The target is a protein from Pseudomonadota annotated as 3-hydroxyisobutyrate dehydrogenase, and the sequence used here may be a single domain of it. Its binding site combines strands, several loops and a short stretch of helix. Our starting design is a helical minibinder of 94 residues.

Target sequence: MTSSIRPLAFAGVLLLLLPTAATAQSSDREAVDQVMQTFMRAYRSADNTLAKQVFRSDGVMIGYSEARGPALASRTGEQFAEGFDGKPAANEAQRKRSYQIVDVARNLAAVRVNLDYPGWDGVDYVVLLKTDGQWKIMSKSWTGVPK

Starting binder sequence: MLEAVDALLEEVEKGKLKFSEAESLRKVAEEARAGKYSREEALERLLKALSQLLGGLHDYIQQNDDDKDAYRAYKKAVRVYQEVEAELRAERKR

Structure prediction before any mutation:
């Protein structure tokens, strides 16, 4: 007759480095930051190829400045990217841009962009969407004042 | 209202502005004048075309911030936009 089976204690644990929710969000935050850095490069050079890379063509760009009048100005992402014509503004060297990632939540991200130009003081709220592992700008809502 | 759109398009023509947004507005105005749309649909299409013209003007002014003709065209487009928006609001209250 066979002897009883003793429980086998396994002291060795293979610790696989699995992404946690915080690590996955950190990785997504880095990806969003890279898209925003590419967007800032597109602004600096008026680069159509970079703009098309970061904007969804079906995206919505919409904004309003009370100083220019209370009417919503809009473009699709394709129309907005088409305005990047390879010709930086004459005052590009005096244009300052910064951004802060507001939140990254699952496949959605929000970024605040500050524009400090000689002729414009602006704020963009940019919303990005992740599809097929790739982050792109889905919308840009903007306001500002001429100066 | 359609006269105001025509006057706006004349103002845009005086400036160096993107023609695609102006051409889209002109086409909508022509189609509305020909009776292609219900009044509500015509107003909705005009408002959208005006919004996109304003978007193009904004982007152009961002690159050409001393172009006074573009700034005047923008202001006129806002007034026409507001007229169309008010008419659409009134139409929807019927």
């Amino acid at each position: 007759m066979t002897s009883s089976i003793r429980p086998l204690a396994f002291a060795g644990v293979l610790l696989l480095l699995l992404p946690t929710a915080a690590t996955a969000q950190s990785s997504d935050r880095e990806a969003v930051d890279q898209v925003m850095q590419t967007f800032m490069r597109a602004y600096r050079s008026a680069d159509n190829t970079l703009a098309k890379q970061v904007f969804r063509s079906d995206g919505v760009m919409i904004g309003y400045s009370e100083a220019r009048g209370p009417a919503l100005a809009s473009r699709t992402g394709e129309q907005f990217a088409e305005g990047f014509d390879g010709k930086p503004a004459a005052n590009e060297a005096q244009r300052k841009r910064s951004y802060q990632i507001v939140d990254v939540a699952r496949n959605l991200a929000a970024v605040r962009v500050n524009l400090d130009y000689p002729g414009w003081d602006g704020v963009d709220y940019v919303v990005l969407l992740k599809t097929d592992g790739q982050w792109k700008i889905m919308s840009k809502s903007w306001t500002g004042v001429p100066k | 209202m359609l006269e105001a759109v025509d006057a706006l398009l004349e103002e845009v023509e005086k400036g160096k502005l993107k023609f695609s947004e102006a051409e889209s507005l002109r086409k909508v105005a022509e189609e509305a004048r020909a009776g292609k749309y219900s009044r509500e649909e015509a107003l909705e299409r005009l408002l959208k075309a005006l919004s996109q013209l304003l978007g193009g003007l904004h982007d152009y002014i961002q690159q050409n911030d001393d172009d006074k003709d573009a700034y005047r065209a923008y202001k006129k487009a806002v007034r026409v936009y507001q007229e169309v928006e008010a008419e659409l609001r009134a139409e929807r209250k019927r």

One part of the site runs from the target's loop at A67 to L72, through a strand at A73 to R75, to the helix bearing Q79 and F80. Other parts include the target's aromatic Y117, W120 and W142 and its loop residues between K87 and R95. The binder meets this surface mainly with helices 3 and 4. All structures and binding changes described here are computational predictions, not experimental observations. Each mutant is made from, and compared with, the best design so far, which we call the current lead.

The first mutant combines L54I and D59N, both in helix 3. Our model suggests that this pair greatly hinders recognition of the target. In the current lead, binder L54 rests on target A73, while binder D59 lies against target R75 and F80 and forms a salt bridge with the arginine. Asparagine keeps the size of aspartate but drops its charge, and isoleucine moves the branch of leucine next to the backbone. Either change could be costly, but the mutant cannot be placed reliably on the target, so its contacts are unknown.

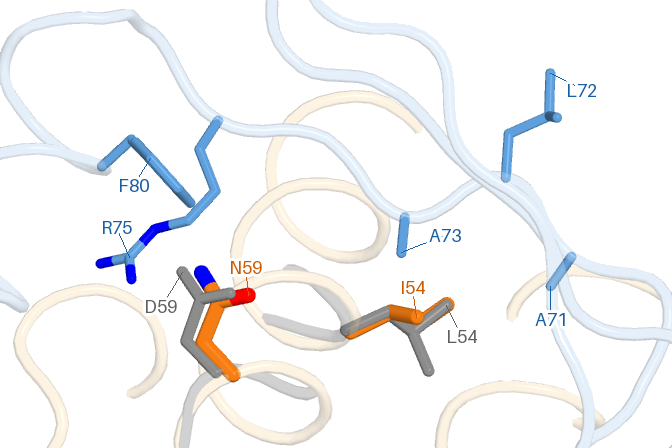
D59N and L54I, with the mutant laid onto the current lead's pose near target A73, R75 and F80; old side chains are gray, new ones orange and target residues blue. In every panel, a dashed line is a polar contact in that particular model; the text counts only contacts that most of the models share.

Next come G56N in helix 3 and Y74D in helix 4. There is reason to expect that together they make binding much weaker. Binder G56 only grazes target R75, and binder Y74 lies against target R68. An aspartate might seem a natural partner for that arginine, but it gives up the broad surface of the ring, and asparagine needs room that glycine does not. With no dependable binding mode for the mutant, we cannot separate these possibilities.

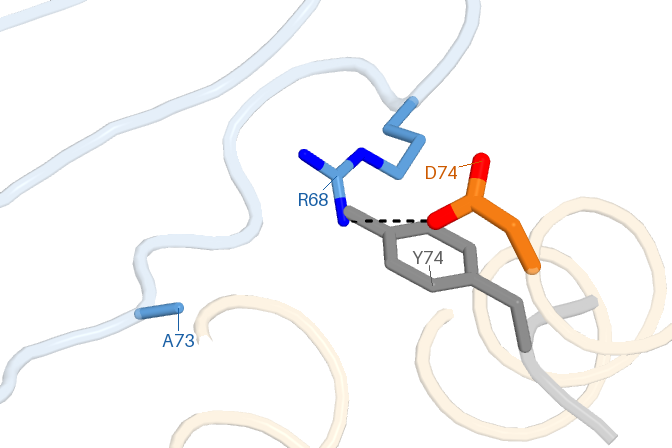
Y74D, shown with target R68 and A73.

Q63F changes a single residue at the end of helix 3. For binding to the target, it is predicted to be strongly detrimental. Binder Q63 hydrogen-bonds to the backbone of target A89. The phenylalanine instead leans on target F80, its backbone bonds to target R95, and the binder sits differently. A new hydrophobic contact is thus no guarantee of a better interface, especially when the whole binder moves.

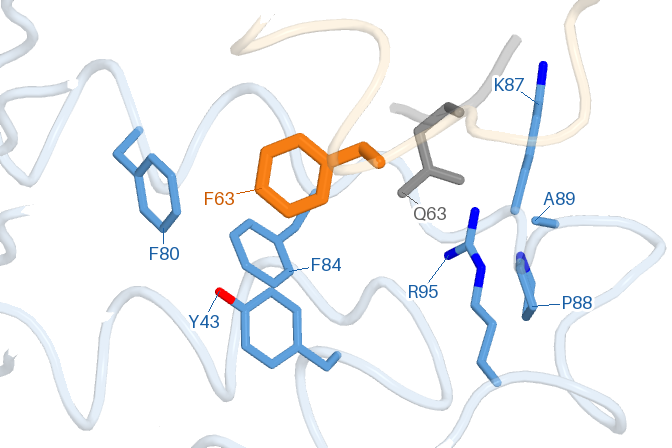
Q63F, shown with target residues including F80, A89 and R95.

Another mutant pairs E21Q in helix 2 with Q63N. The binder with these mutations is predicted to fall far short of the current lead. The salt bridge from binder E21 to target R75 disappears, and the neutral glutamine finds no lasting partner. At binder position 63, the bond to target A89 gives way to a backbone bond to target R95, and the pose again changes. The lost charge pairing is a plausible cause, though the shorter amide may share the blame.

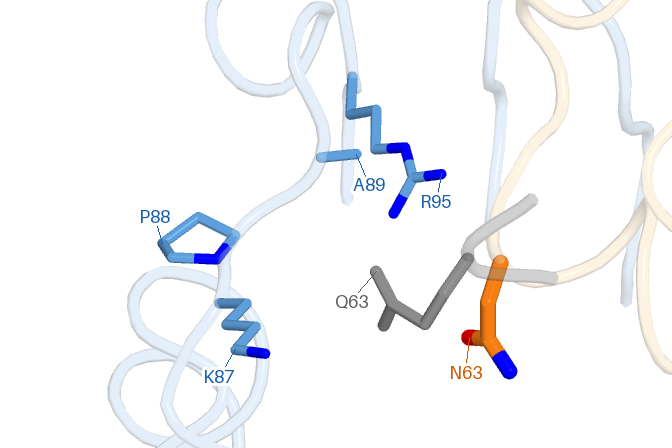
Q63N, shown with target K87, P88, A89 and R95.

Now consider L54V in helix 3 with V78N in helix 4. With this pair, predicted binding goes down sharply. In the current lead, binder L54 covers target A73, and binder V78 sits against target G69 and A71. Valine shortens the reach of the first position, while asparagine brings a polar group to small residues with no side-chain hydrogen bonds to offer. Both explanations are inferences, since no trustworthy arrangement emerges for the mutant. The starting design remains the current lead.

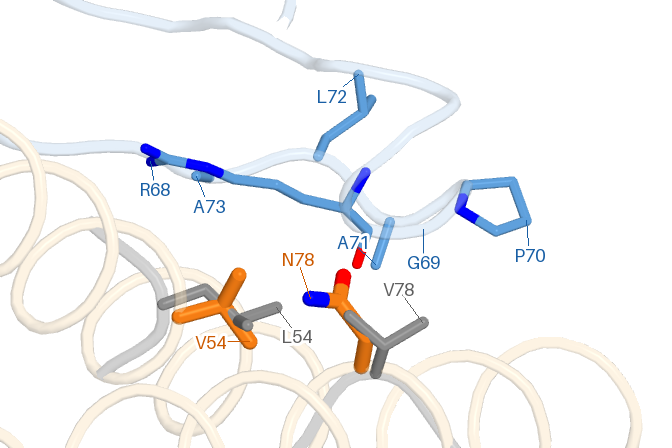
V78N and L54V, with the mutant laid onto the current lead's pose beside target R68 through A73.

V78A changes the same helix 4 position on its own. The predicted interface with V78A is far better than that of the current lead. Where valine touches target G69 and A71, alanine keeps the contact with G69. Elsewhere, binder Y74 gains packing against target G69, binder D65 gains a salt bridge with target R95, and binder Q63 trades its bond to target A89 for one to R95. A small nonpolar side chain may let the helix settle more comfortably against the loop, with effects across the interface. This mutant becomes the current lead, and V78A is carried forward.

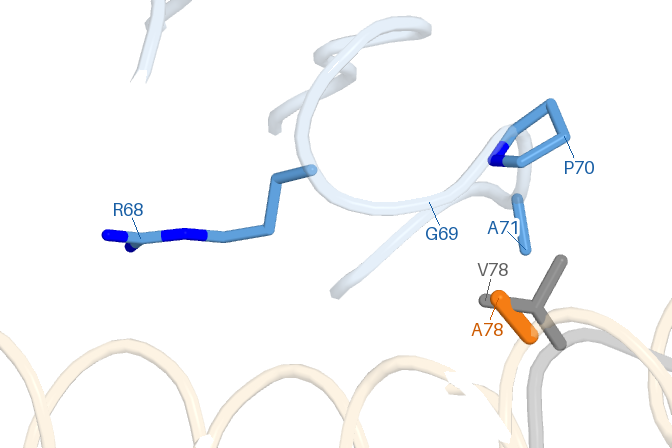
V78A, shown with target R68, G69, P70 and A71.

On that background come Y71Q and R79K, both in helix 4. Our model suggests that the pair enhances recognition of the target. Binder Y71 only brushes target R68, and the glutamine makes no persistent contact. Neither arginine nor lysine at binder position 79 engages the target steadily. The contacts do not explain the gain, and neither mutation can be credited alone. Both join V78A in the current lead.

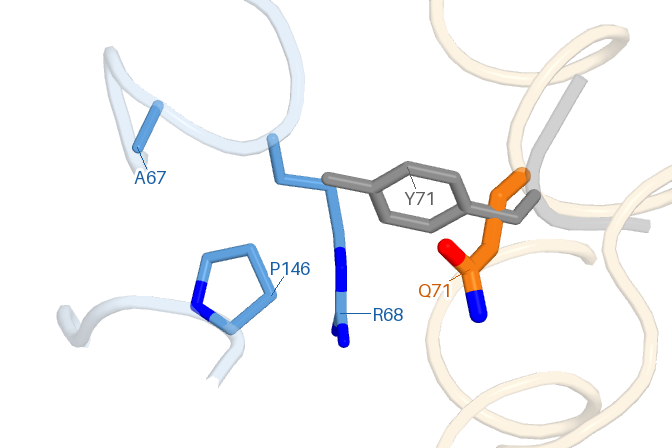
Y71Q, shown with target A67, R68 and P146.

N64H lies in the loop between binder helices 3 and 4. There is reason to expect that it makes binding neither appreciably stronger nor weaker. Neither the asparagine nor the histidine holds a contact with the target, which fits the lack of effect. The current lead keeps N64.

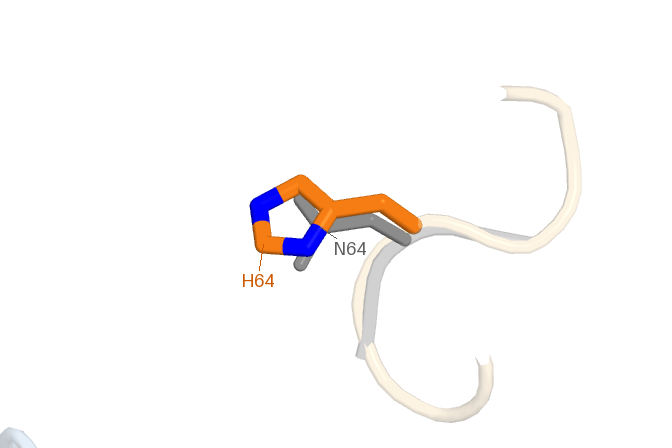
N64H, with no target residue close enough to be drawn.

L54I now appears alone. For binding to the target, this mutation is predicted to be highly detrimental. Isoleucine still touches target A73, as leucine does, but binder D59 loses its packing against target R75. Binder Q62 also loses a hydrogen bond to target R68 that is present in the current lead. Branching close to the backbone may shift how helix 3 lies on the strand, so that even an isomer of leucine disturbs contacts a turn or two away. L54 stays.

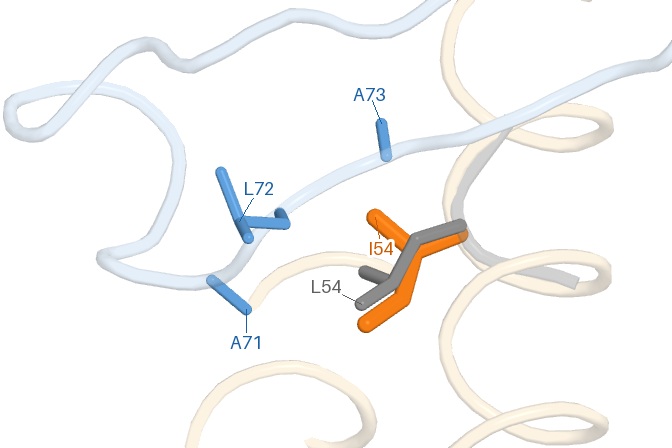
L54I, shown with target A71, L72 and A73.

Q52N and G56A sit one turn apart on helix 3. The binder with both is predicted to underperform the current lead by a wide margin. Binder Q52 only skims target S74 and Q79, whereas asparagine hydrogen-bonds to Q79 and to the backbone of S74. Alanine, like the glycine it replaces, hardly meets target R75. However, packing is lost between binder D59 and target R75, and between binder Y74 and target G69. The new bonds apparently fail to repay a poorer fit elsewhere, and neither mutation is kept.

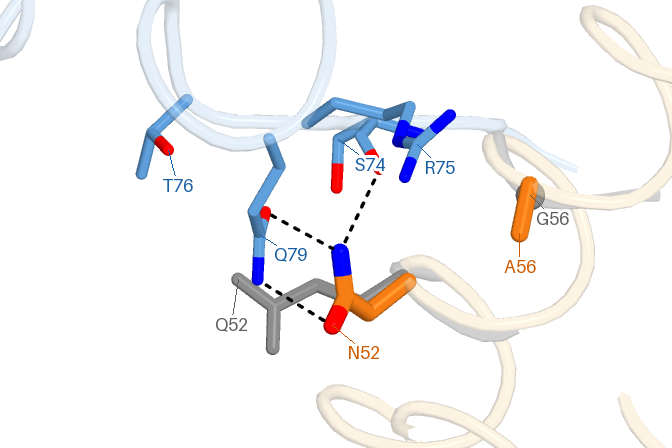
Q52N and G56A, shown with target S74, R75, T76 and Q79.

S51L and Q62E also fall in helix 3. With these two, computed binding drops steeply. Binder S51 hydrogen-bonds to target S74 and to the backbone of target L72 and S74. Leucine lies along the same stretch but, lacking a hydroxyl, retains only the backbone-to-backbone bond. Binder Q62 bonds to target R68 and rests on W120. Glutamate loses both, keeps the backbone bond to target R95, and touches target L115 with its charge close to target D124. Lost hydrogen bonds and charge repulsion could each contribute, and the pair is set aside.

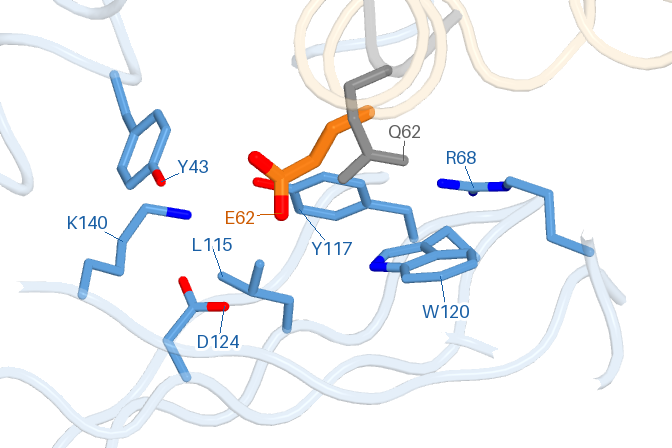
Q62E, shown with target residues including R68, L115, W120 and D124.

The next mutant carries Q52E and L54K. Its modelled interface is far worse than that of the current lead. The lysine gives up leucine's contact with target A73 for a salt bridge with target E66, and binder position 52 moves from the edge of target S74 and Q79 to the edge of A67. The salt bridge belongs to a different pose, which seems a poor exchange for the existing fit. The current lead is unchanged.

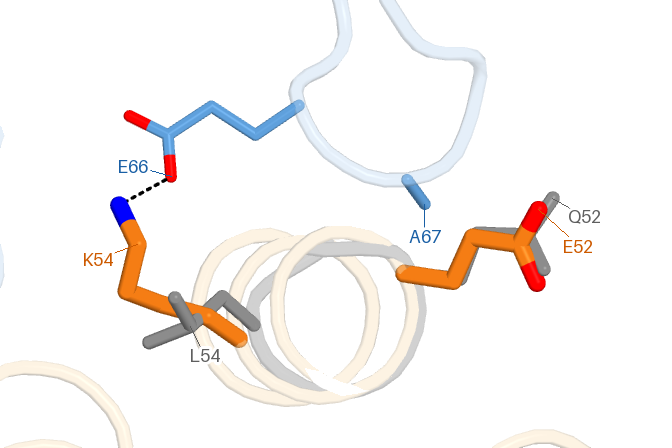
L54K and Q52E, with the current lead laid onto the mutant's pose near target E66 and A67.

Q62M is combined with the loop mutation N64H. Our model suggests that the pair leaves recognition of the target about the same. Methionine gives up glutamine's hydrogen bond to target R68, but it keeps the backbone bond to target R95 and nestles against target Y117 as well as W120. The histidine again has no steady partner. Extra packing against aromatic rings plausibly offsets the lost bond. With no clear gain, neither mutation is carried forward.

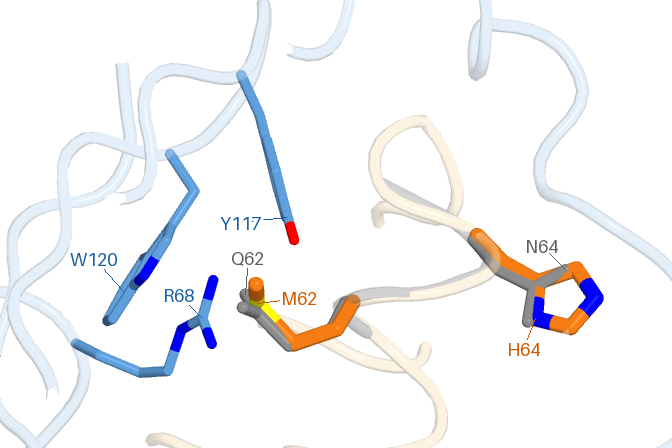
Q62M and N64H, shown with target R68, Y117 and W120.

Q63E in helix 3 comes with A78Y in helix 4. There is reason to expect that they make binding far weaker. In the current lead, binder Q63 makes only glancing contact with target A46, K87 to A89 and R95, while binder A78 fits against target G69 and P70. The mutant has no reliable placement from which to read new contacts. A tyrosine could well crowd a spot where alanine is preferred to valine, but the added charge may matter too. Both mutations are dropped.

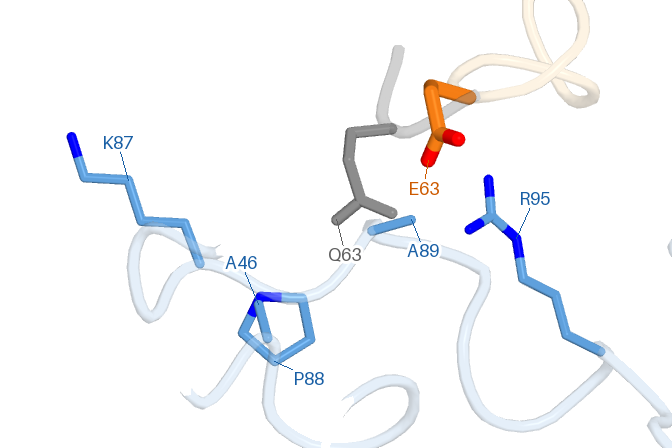
Q63E, shown with target A46, K87, P88, A89 and R95.

E11M replaces a charged residue in helix 1 with a nonpolar one. For binding to the target, it is predicted to be severely detrimental. Neither side chain has a stable contact with the target, yet binder Q62 loses its bond to target R68, binder Y74 its packing against target G69, and binder K75 its bond to the backbone of target A67. Local contacts do not explain these losses, so the effect is presumably indirect. E11 is retained.

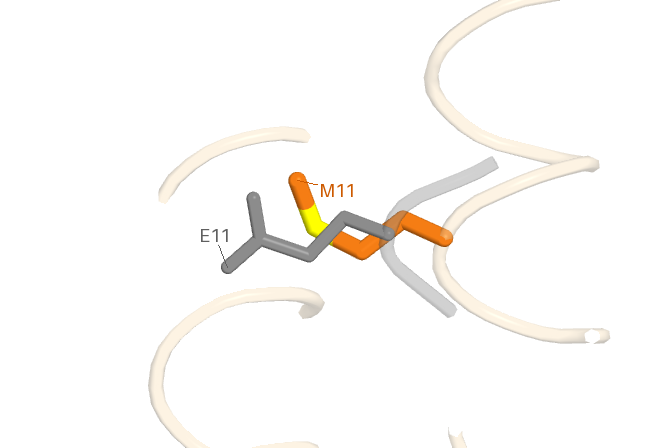
E11M, with no target residue near enough to be drawn.

The best design overall carries Y71Q, V78A and R79K. It is predicted to bind far better than the starting design, and its interface is modelled with confidence.

Final binder sequence: MLEAVDALLEEVEKGKLKFSEAESLRKVAEEARAGKYSREEALERLLKALSQLLGGLHDYIQQNDDDKDAQRAYKKAAKVYQEVEAELRAERKR

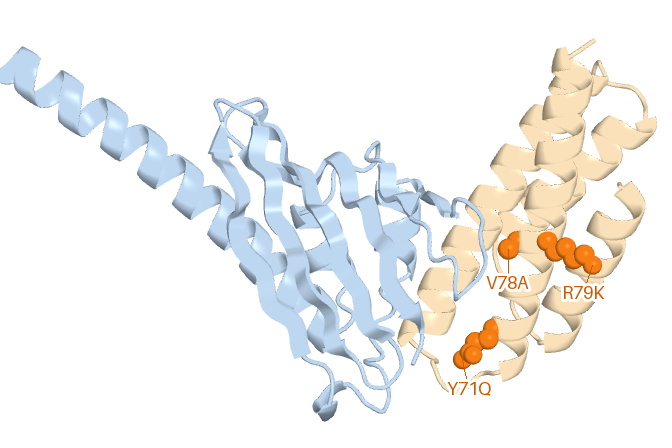
The whole final complex, with the target in pale blue, the binder in pale orange and the side chains changed by Y71Q, V78A and R79K as orange spheres.

For this target, the predictions favor a binder whose helix 3 carries the core of the interface. They favor a small hydroxyl at binder S51 to bond with target L72 and S74, and leucine rather than isoleucine at binder position 54, over target A73. Acidic binder residues E21 and D59 pair with target R75, although they, like S51, are only changed alongside other mutations. Binder H58, never mutated, bonds to target R68 and rests on W120 and W142, while the equally untested binder D65 bonds to target N91. Beside target W120, binder position 62 accepts an uncharged glutamine or methionine.

On helix 4, the predictions favor alanine at binder position 78, against target G69 and P70, with binder Y74 and Y81 lying on the same loop and binder K75 bonding to its backbone. Binder Q71 and K79 are favored as a pair. The predictions argue against phenylalanine at binder position 63 and methionine at 11 and, less directly, against bulk or polarity at 78, a charge at 54 and an acid at 62. Above all, they disfavor gaining a local contact at the price of moving the binder or loosening its hold on target R68, G69 and R75.